# Designing an antibody against a zinc finger domain: what the interface asks for

MLCPKDGGELVERKTRKGRTFYACSNYPTCDFTSWRKPLPNPCPACGGLLVYGAKQTAQCIKCETKFPLDELPPRDPEKA Target, DNA topoisomerase type IA zn finger domain-containing protein from unclassified Chloroflexota, possibly one domain of it: the sequence that opens this line is the target's.

Starting binder, an antibody Fv with a heavy and a light chain: VH: QVQLVQSGAEVKKPGASVKVSCKASGYTFTSYAISWVRQAPGQGLEWMGVISSGGRTNYAQKLQGRVTMTTDTSTSTAYMELRSLRSDDTAVYYCARDEFKLMDVWGQGTTVTVSS VL: DIQMTQSPSSLSASVGDRVTITCRASEDVGKFLSWYQQKPGKAPKLLIYAADILQTGVPSRFSGSGSGTDFTLTISSLQPEDFATYYCQQGGGSPTFGQGTKLEIK

In silico complex, binder last:
């Protein structure tokens, strides 16, 4: 998963109580973080990072446009 | 016991520089970053920047060009240098252990006074 | 930078009162929100991180809630040692703090 800020790697991290968040592997130089899980699909409207939103949606963090998950193409390389 | 101990108070004139140290103990220094936060008299907290133990940095935009942060892993010490001091740089300067922007342990603070 | 606005700026309360302090972010910060307590002449002390997780050693009368842009710190039964200034801090972008809430004895 690519970091939208610097093109580095987004990695899953956990708080001390086990709650998941996502951060750029280049912290602190890149301080991008996301509480919501990223999708591999680029935003269809602007190419920005999509994250999981409310029930069965994704939202672009750049343009803020929301999409139903079932309207996005599958990104799993299986499989594609 | 996790502890950050800072260097003592400084009095400076405008145009000078100050370098504050922050010595860490009680944890693996290389596993955390160090943030620097300042507080002008009677004012709130202002984040200045962060440094990894390996020396990578991210500075607050307001301070770009005037601040340099460094580390010495052999002594578990972080440093913050602020150059071209002005009277509005008068503040207490804190270091804090930083885990992805969470500042869970703080040093005791270093008072820097800039007066003409 | 994401601006953090605390309300109220100051508050007078009595021992035993329930106290609520709010913090609003100018942009969605998810759960990247922490609360600090600072007493005069002392460094800030972390109380709550990830919006609602209590830091180890912090009394259970402190609680946090919220997500996105609106956050609340609650003290369920105020104690004499709770008179201090409280700051929120967001970690959704470059760290910024609220302007502080001074909690004074009534």
């Amino acid at each position: 998963m690519l970091c939208p800020k610097d093109g580095g790697e987004l990695v899953e991290r956990k708080t001390r109580k086990g709650r998941t968040f996502y951060a750029c592997s280049n912290y602190p130089t890149c301080d991008f973080t996301s509480w919501r899980k990223p999708l591999p699909n680029p935003c269809p409207a602007c190419g920005g990072l999509l994250v999981y939103g409310a029930k069965q949606t994704a939202q672009c963090i750049k343009c803020e446009t929301k999409f139903p998950l079932d309207e996005l193409p599958p990104r799993d390389p299986e499989k594609a | 016991q996790v502890q950050l101990v800072q260097s003592g108070a400084e009095v400076k004139k405008p145009g000078a520089s100050v370098k504050v140290s922050c010595k860490a103990s009680g944890y693996t220094f290389t596993s955390y970053a160090i943030s620097w936060v300042r507080q002008a008299p009677g004012q709130g907290l202002e984040w200045m920047g962060v440094i990894s133990s390996g020396g990578r940095t991210n500075y607050a935009q307001k301070l770009q060009g005037r601040v340099t942060m460094t580390t010495d892993t052999s002594t578990s010490t972080a440093y913050m240098e602020l150059r071209s001091l002005r009277s509005d740089d008068t503040a207490v300067y804190y270091c804090a252990r930083d885990e992805f922007k969470l500042m869970d342990v703080w040093g005791q603070g270093t008072t820097v006074t800039v007066s003409s | 930078d994401i601006q953090m606005t605390q309300s109220p700026s100051s508050l007078s309360a009595s021992v035993g009162d329930r106290v609520t302090i709010t913090c609003r972010a100018s942009e969605d910060v998810g759960k990247f929100l922490s609360w600090y307590q600072q007493k005069p002449g002392k460094a800030p002390k972390l109380l709550i991180y990830a919006a609602d997780i209590l830091q180890t050693g912090v009394p259970s009368r402190f609680s946090g809630s919220g997500s996105g842009t609106d956050f609340t710190l609650t003290i369920s039964s105020l104690q004499p040692e709770d008179f201090a200034t409280y700051y929120c801090q967001q970690g959704g972008g470059s760290p910024t703090f609220g302007q502080g809430t001074k909690l004074e004895i009534k």

Residues are numbered sequentially along each chain shown. Everything below, structures and outcomes alike, is computed rather than measured, so whether any of these designs really binds is unknown.

The site is a patch of strands and loops on the target. One side is basic, with R13, R16, K17 and R19. The rest offers aromatic and greasy surface (F21, Y27, P28, W35) plus an acidic spot at D31. In the starting model, the heavy chain covers Y27, P28 and D31: F100 sits among R13, F21, A23 and Y27, while K101 bonds to D31 and T33. The light chain covers R19 and W35, with D52 forming a salt bridge to R19 and F32 lying against F21 and W35.

## 1. Heavy T57I/E99K with light D52Q

Q: True or false: the heavy T57I/E99K, light D52Q variant would outperform the best design so far in binding the target.

A: False; it is predicted to underperform by a wide margin, so the start stands. Light D52 held a salt bridge with the target's R19, and glutamine has no charge to replace it. Heavy E99 sat near R16, where lysine brings a second positive charge. Either change could plausibly hurt, and the model no longer settles on a trustworthy pose. Heavy T57 made only slight contact with P28 and T29.

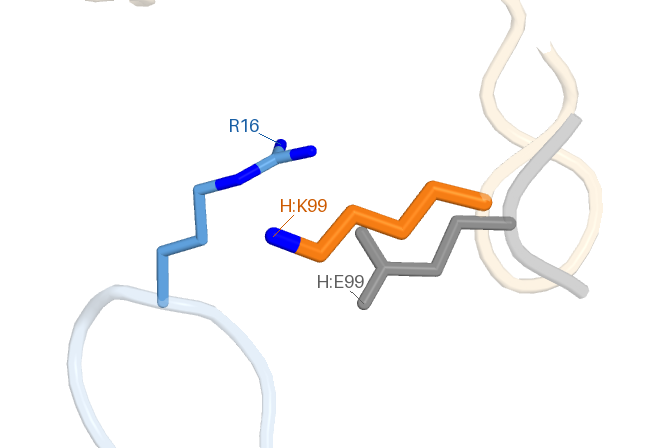
Heavy E99K near the target's R16, with the old side chain in gray, the new one in orange and the target in blue, laid onto the earlier design's pose. Here and below, any dashes link polar atoms that lie close in one sampled model; the description keeps to bonds found in a majority of the models.

## 2. Heavy N58K/K101F/L102G/M103F

Q: What does heavy N58K/K101F/L102G/M103F do to the binder's affinity for the target?

A: It lowers it greatly, by prediction, and the best design so far is unchanged. K101 was the busiest residue in this group: it bonded to Y27, D31 and T33 and lay against Y27 and D31. Phenylalanine cannot offer a positive charge to D31, which is a likely part of the loss. N58 also bonded to the backbone of P28. With four mutations at once and no reliable pose, the blame can't be divided.

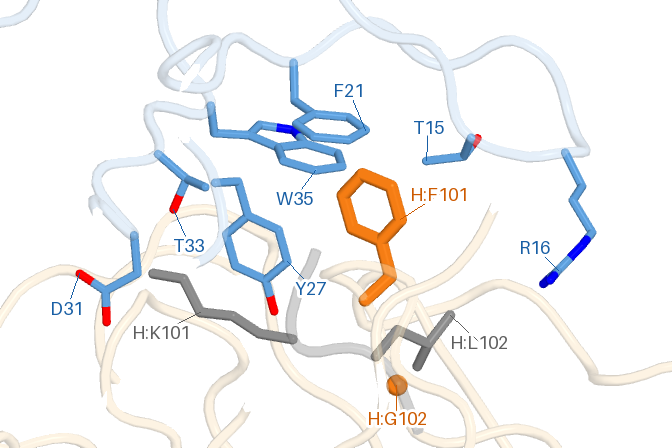
Heavy K101F and L102G with target residues T15, R16, F21, Y27, D31, T33 and W35, laid onto the earlier design's pose.

## 3. Heavy T57F/E99D/F100Y

Q: Suppose someone swapped in heavy T57F/E99D/F100Y. Would that be an upgrade for binding?

A: Yes, a predicted upgrade, and this becomes the best design so far. Y100 keeps every neighbor F100 had: R13, F21, A23 and Y27. Tyrosine keeps the aromatic ring while adding a polar hydroxyl, which may suit this mixed pocket. F57 gains a backbone hydrogen bond to T29, and nearby heavy R56 now rests on P28. D99 keeps the negative charge but has only slight contact, with R13. The three mutations arrive together, so none earns the credit alone.

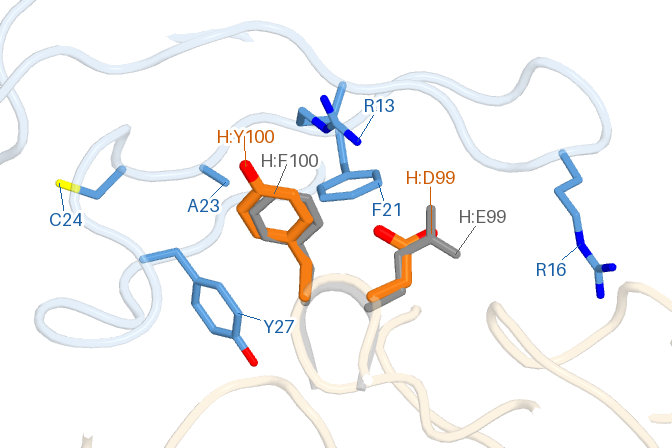
Heavy F100Y and E99D with target residues R13, R16, F21, A23, C24 and Y27.

## 4. Light V29I/K31F/I53E

Q: True or false: the light V29I/K31F/I53E variant would outperform the best design so far in binding the target.

A: True; it is predicted to outperform it, and its mutations are carried forward. I53 was a greasy side chain lying against K17 and R19. E53 instead forms a salt bridge with R19 and hydrogen bonds to T15 and the backbone of K17. At position 31, a lysine close to the like-charged R19 gives way to a phenylalanine resting on T15, R19 and W35. Both changes fit a basic surface beside a tryptophan, though they are not tested apart. I29 adds only a slight touch on W35.

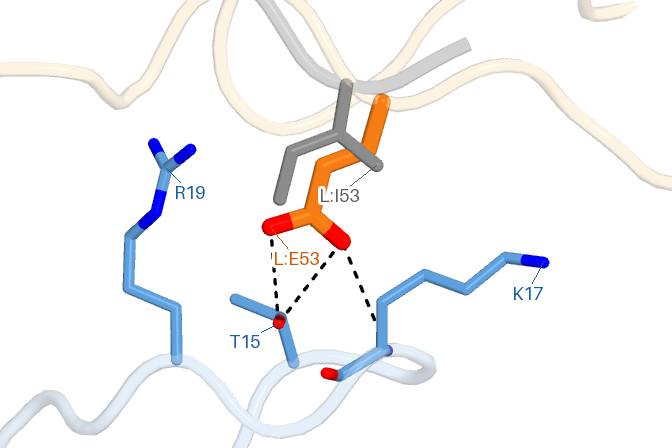
Light I53E with target residues T15, K17 and R19.

## 5. Heavy R97H with light I29A/G30Y/F32T

Q: What does heavy R97H with light I29A/G30Y/F32T do to the binder's affinity for the target?

A: It is expected to lower it severely, and nothing is carried forward. Light F32 lay against F21, T33, S34 and W35; threonine is smaller and has no ring, so lost greasy contact is a reasonable suspect. I29 and G30 had only light contact with W35, and heavy R97 sat near the like-charged R16. The modelled complex is too uncertain to show what replaced any of these.

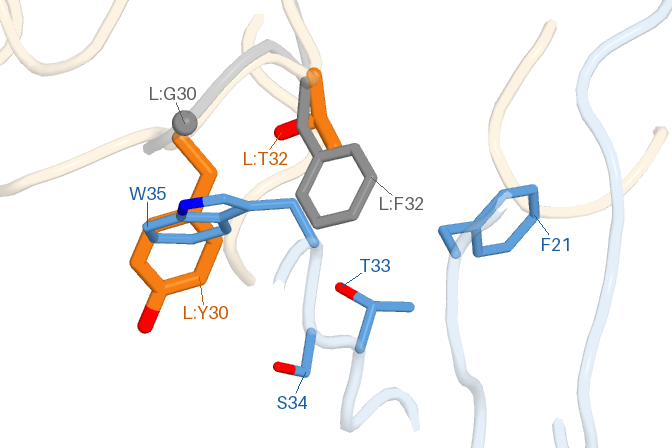
Light F32T and G30Y with target residues F21, T33, S34 and W35, laid onto the earlier design's pose.

## 6. Heavy F57L/Y100F with light F31M/E53Q

Q: Suppose someone swapped in heavy F57L/Y100F with light F31M/E53Q. Would that be an upgrade for binding?

A: No, a steep predicted downgrade; the best design so far holds. Light Q53 still bonds to T15 and lies against K17, but the salt bridge with R19 is gone, as expected when a charged side chain becomes neutral. M31 loses T15 yet keeps R19 and W35. Heavy F100 touches the same four residues as Y100, and L57 even gains a backbone bond to T29. Heavy K101 loses its bond to T33. Which change matters most remains open.

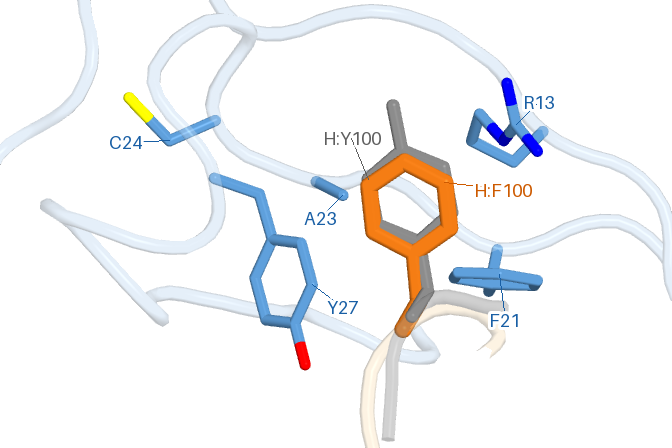
Heavy Y100F with target residues R13, F21, A23, C24 and Y27.

## 7. Heavy N58T with light L54Y

Q: True or false: the heavy N58T, light L54Y variant would outperform the best design so far in binding the target.

A: False; it is predicted to underperform, though less drastically than the designs that fell furthest. It is not kept. The contacts don't explain this one. T58 still bonds to the backbone of P28 and adds T29, while light Y54, at a position that had no steady contact, gains a backbone bond to R16. More listed bonds do not guarantee a better prediction.

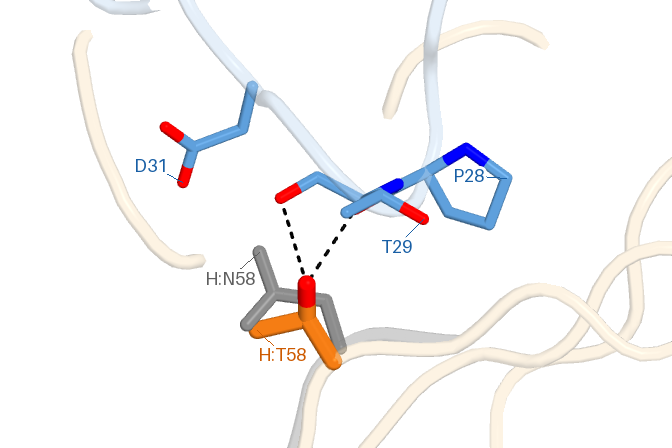
Heavy N58T with target residues P28, T29 and D31.

## 8. Heavy S52D with light Q55E

Q: What does heavy S52D with light Q55E do to the binder's affinity for the target?

A: It raises it, by prediction, and this is the new best design so far. Light Q55 only grazed R16; E55 forms a salt bridge with it, a natural gain from placing a negative charge by a positive one. Heavy D52 stays against P28, much as S52 did, while neighboring R56 gains a bond to the backbone of Y27. The light-chain change has the clearer rationale, but the pair is not separated.

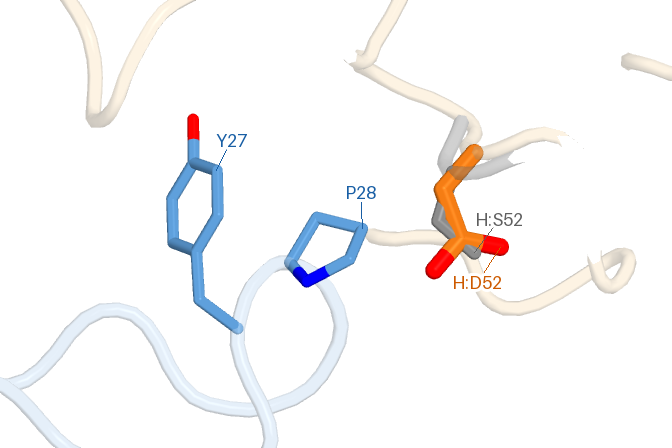
Heavy S52D with target residues Y27 and P28.

## 9. Heavy A33L with light F32L/G92L

Q: Suppose someone swapped in heavy A33L with light F32L/G92L. Would that be an upgrade for binding?

A: No, more of a wash in the predictions, so the best design so far stays. Contacts are traded. Heavy L33 reaches Y27 and P28, where alanine reached nothing steadily, and light L92 covers T33 and W35. Against that, light L32 keeps only W35 of F32's four neighbors, heavy V50 leaves P28, and light G91 loses its backbone bond to T33. Greasy contact gained in one place may offset what is lost in another.

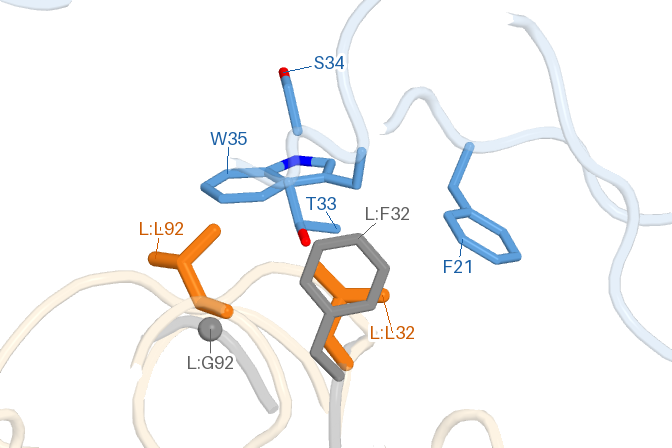
Light F32L and G92L with target residues F21, T33, S34 and W35.

## 10. Light G30L/Y49E/E53W

Q: True or false: the light G30L/Y49E/E53W variant would outperform the best design so far in binding the target.

A: False; it is predicted to fall far short, and is dropped. E53 served T15, K17 and R19, and tryptophan gives up the negative charge that suited the two basic residues. Y49 lay against R16, and G30 lightly touched W35. An acid near R16 sounds sensible on paper, but with no dependable pose its effect can't be read.

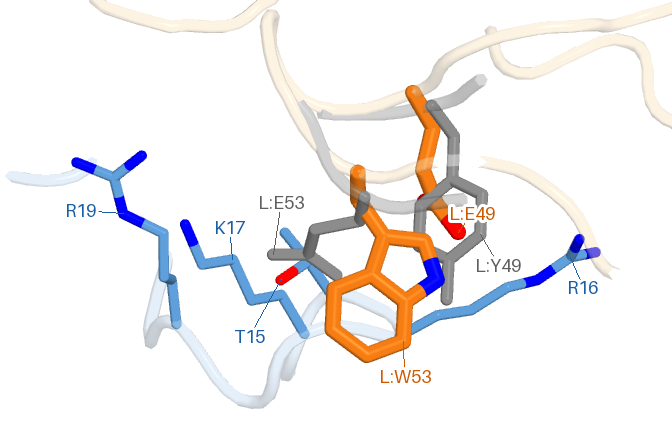
Light E53W and Y49E with target residues T15, R16, K17 and R19.

## 11. Heavy D52F/Y100M

Q: What does heavy D52F/Y100M do to the binder's affinity for the target?

A: It lowers it sharply, by prediction, and the best design so far remains. Yet contact is not scarce: F52 covers P28, T29 and D31, where D52 covered only P28. M100 keeps R13, F21 and Y27, gains T33 and a backbone bond to Y27, and loses A23. Methionine lacks tyrosine's aromatic ring and hydroxyl, which may matter here, but the contacts alone don't account for so large a drop.

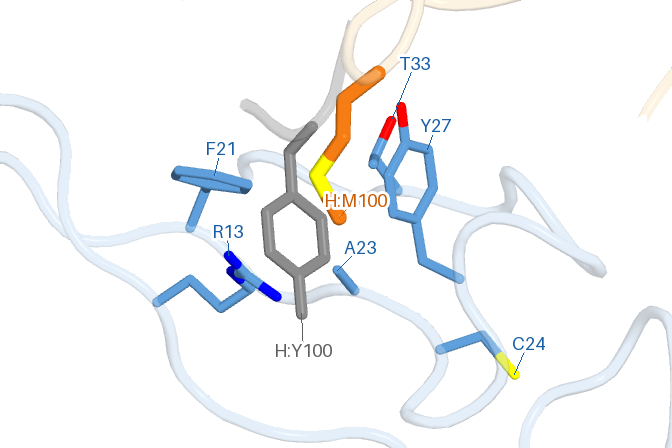
Heavy Y100M with target residues R13, F21, A23, C24, Y27 and T33.

## 12. Light G30Y/E53D

Q: Suppose someone swapped in light G30Y/E53D. Would that be an upgrade for binding?

A: No, a large predicted downgrade, and neither mutation is kept. D53 retains the salt bridge with R19 and contact with K17, but loses the hydrogen bonds to T15 and the K17 backbone. Aspartate is shorter than glutamate, so reach is a plausible reason. Y30 rests on W35, but light D28 leaves that tryptophan, and bonds to T33 from heavy K101 and light G91 also vanish.

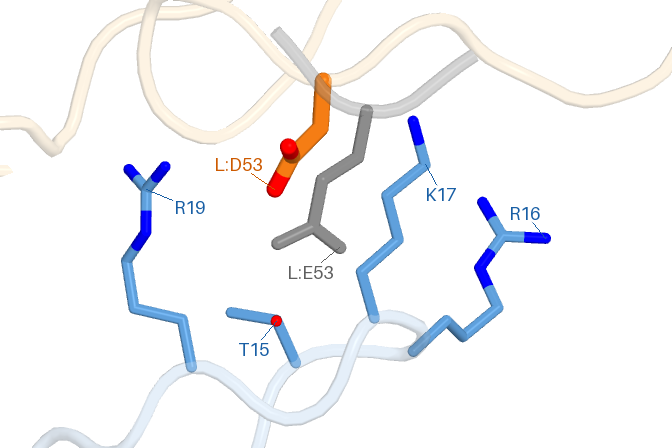
Light E53D with target residues T15, R16, K17 and R19.

## 13. Heavy A33L/D98T with light F32L/G92L

Q: True or false: the heavy A33L/D98T, light F32L/G92L variant would outperform the best design so far in binding the target.

A: True; it is predicted to outperform it, and all four mutations are carried forward. Design 9 had the other three against the same parent and roughly tied, so D98T makes the difference in this setting. That is surprising locally, since D98 bonded to Y27 and T98 scarcely meets it. The gain may lie next door: heavy Y100 now bonds to T33 and the backbone of F32, which it did not do in design 9.

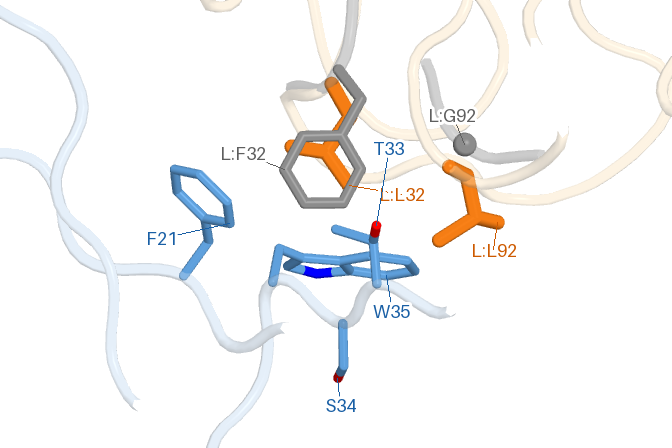
Light F32L and G92L with target residues F21, T33, S34 and W35.

## 14. Heavy D52L/K101Y with light F31I

Q: What does heavy D52L/K101Y with light F31I do to the binder's affinity for the target?

A: It is predicted to lower it heavily, leaving the best design so far in place. K101 again supplied bonds to Y27, D31 and T33, and tyrosine lacks the positive charge that complements D31. Light F31 rested on R19 and W35, where isoleucine offers no aromatic ring. Heavy D52 touched P28. The pose is unreliable, so these remain suspicions.

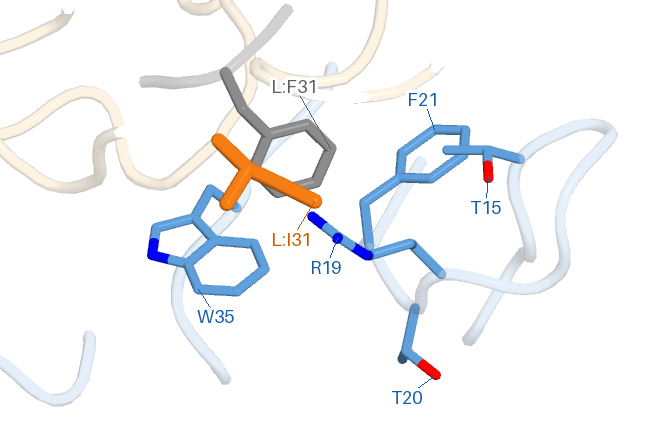
Light F31I with target residues T15, R19, T20, F21 and W35.

## 15. Heavy N58Y/Y100R with light L32F

Q: Suppose someone swapped in heavy N58Y/Y100R with light L32F. Would that be an upgrade for binding?

A: No, a severe downgrade by prediction, and the best design so far is untouched. R100 sits close to the target's R13, like charge against like, and loses Y100's bonds to T33 and the F32 backbone. Y58 trades N58's bonds to D31 and the P28 backbone for loose contact. Light F32 regains F21 and S34, but that does not rescue the set.

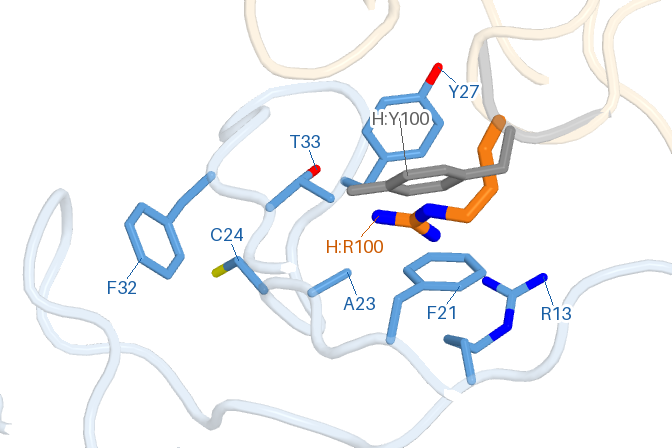
Heavy Y100R with target residues R13, F21, A23, C24, Y27, F32 and T33.

## The best design overall

Design 13 finishes as the best, predicted to be far better than the start, with a confidently modelled interface. Its sequence: VH: QVQLVQSGAEVKKPGASVKVSCKASGYTFTSYLISWVRQAPGQGLEWMGVIDSGGRFNYAQKLQGRVTMTTDTSTSTAYMELRSLRSDDTAVYYCARTDYKLMDVWGQGTTVTVSS VL: DIQMTQSPSSLSASVGDRVTITCRASEDIGFLLSWYQQKPGKAPKLLIYAADELETGVPSRFSGSGSGTDFTLTISSLQPEDFATYYCQQGLGSPTFGQGTKLEIK

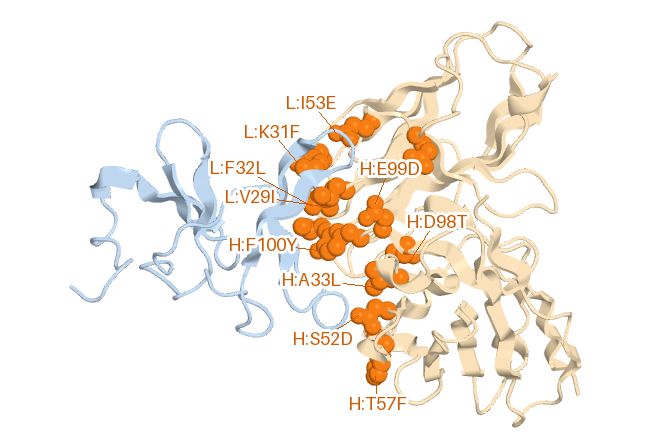
The whole final complex, with the target in pale blue, the binder in pale orange and the side chains that differ from the start as orange spheres.

## What this target wants from a binder

The predictions favor negative charge facing the target's basic side. In the final model, light D52 pairs with R19, while light E55 and heavy D99 and D104 pair with R16. Light E53 bonds to T15 and lies against K17; glutamine, aspartate and tryptophan there all came in losing sets. Avoid adding positive charge near these residues.

Heavy position 100 favors tyrosine, with a ring among F21, A23 and Y27 and bonds to T33 and the F32 backbone. Phenylalanine, methionine and arginine all featured in designs that fell well behind, though never alone. Heavy K101 looks worth keeping for D31, Y27 and T33, since both sets that replaced it collapsed. Heavy N58 is also best left alone, as lysine, threonine and tyrosine all came in losing company.

Around W35, the light chain favors greasy side chains: phenylalanine at 31 and leucine at 32 and 92. Leucine at 32 is not shown to beat phenylalanine by itself, while threonine appeared only in a heavy loss. Light G30 is safest as glycine, since every set that enlarged it fell far behind. Heavy D98T is the one change isolated by comparison, and its benefit is shown only alongside the three leucines.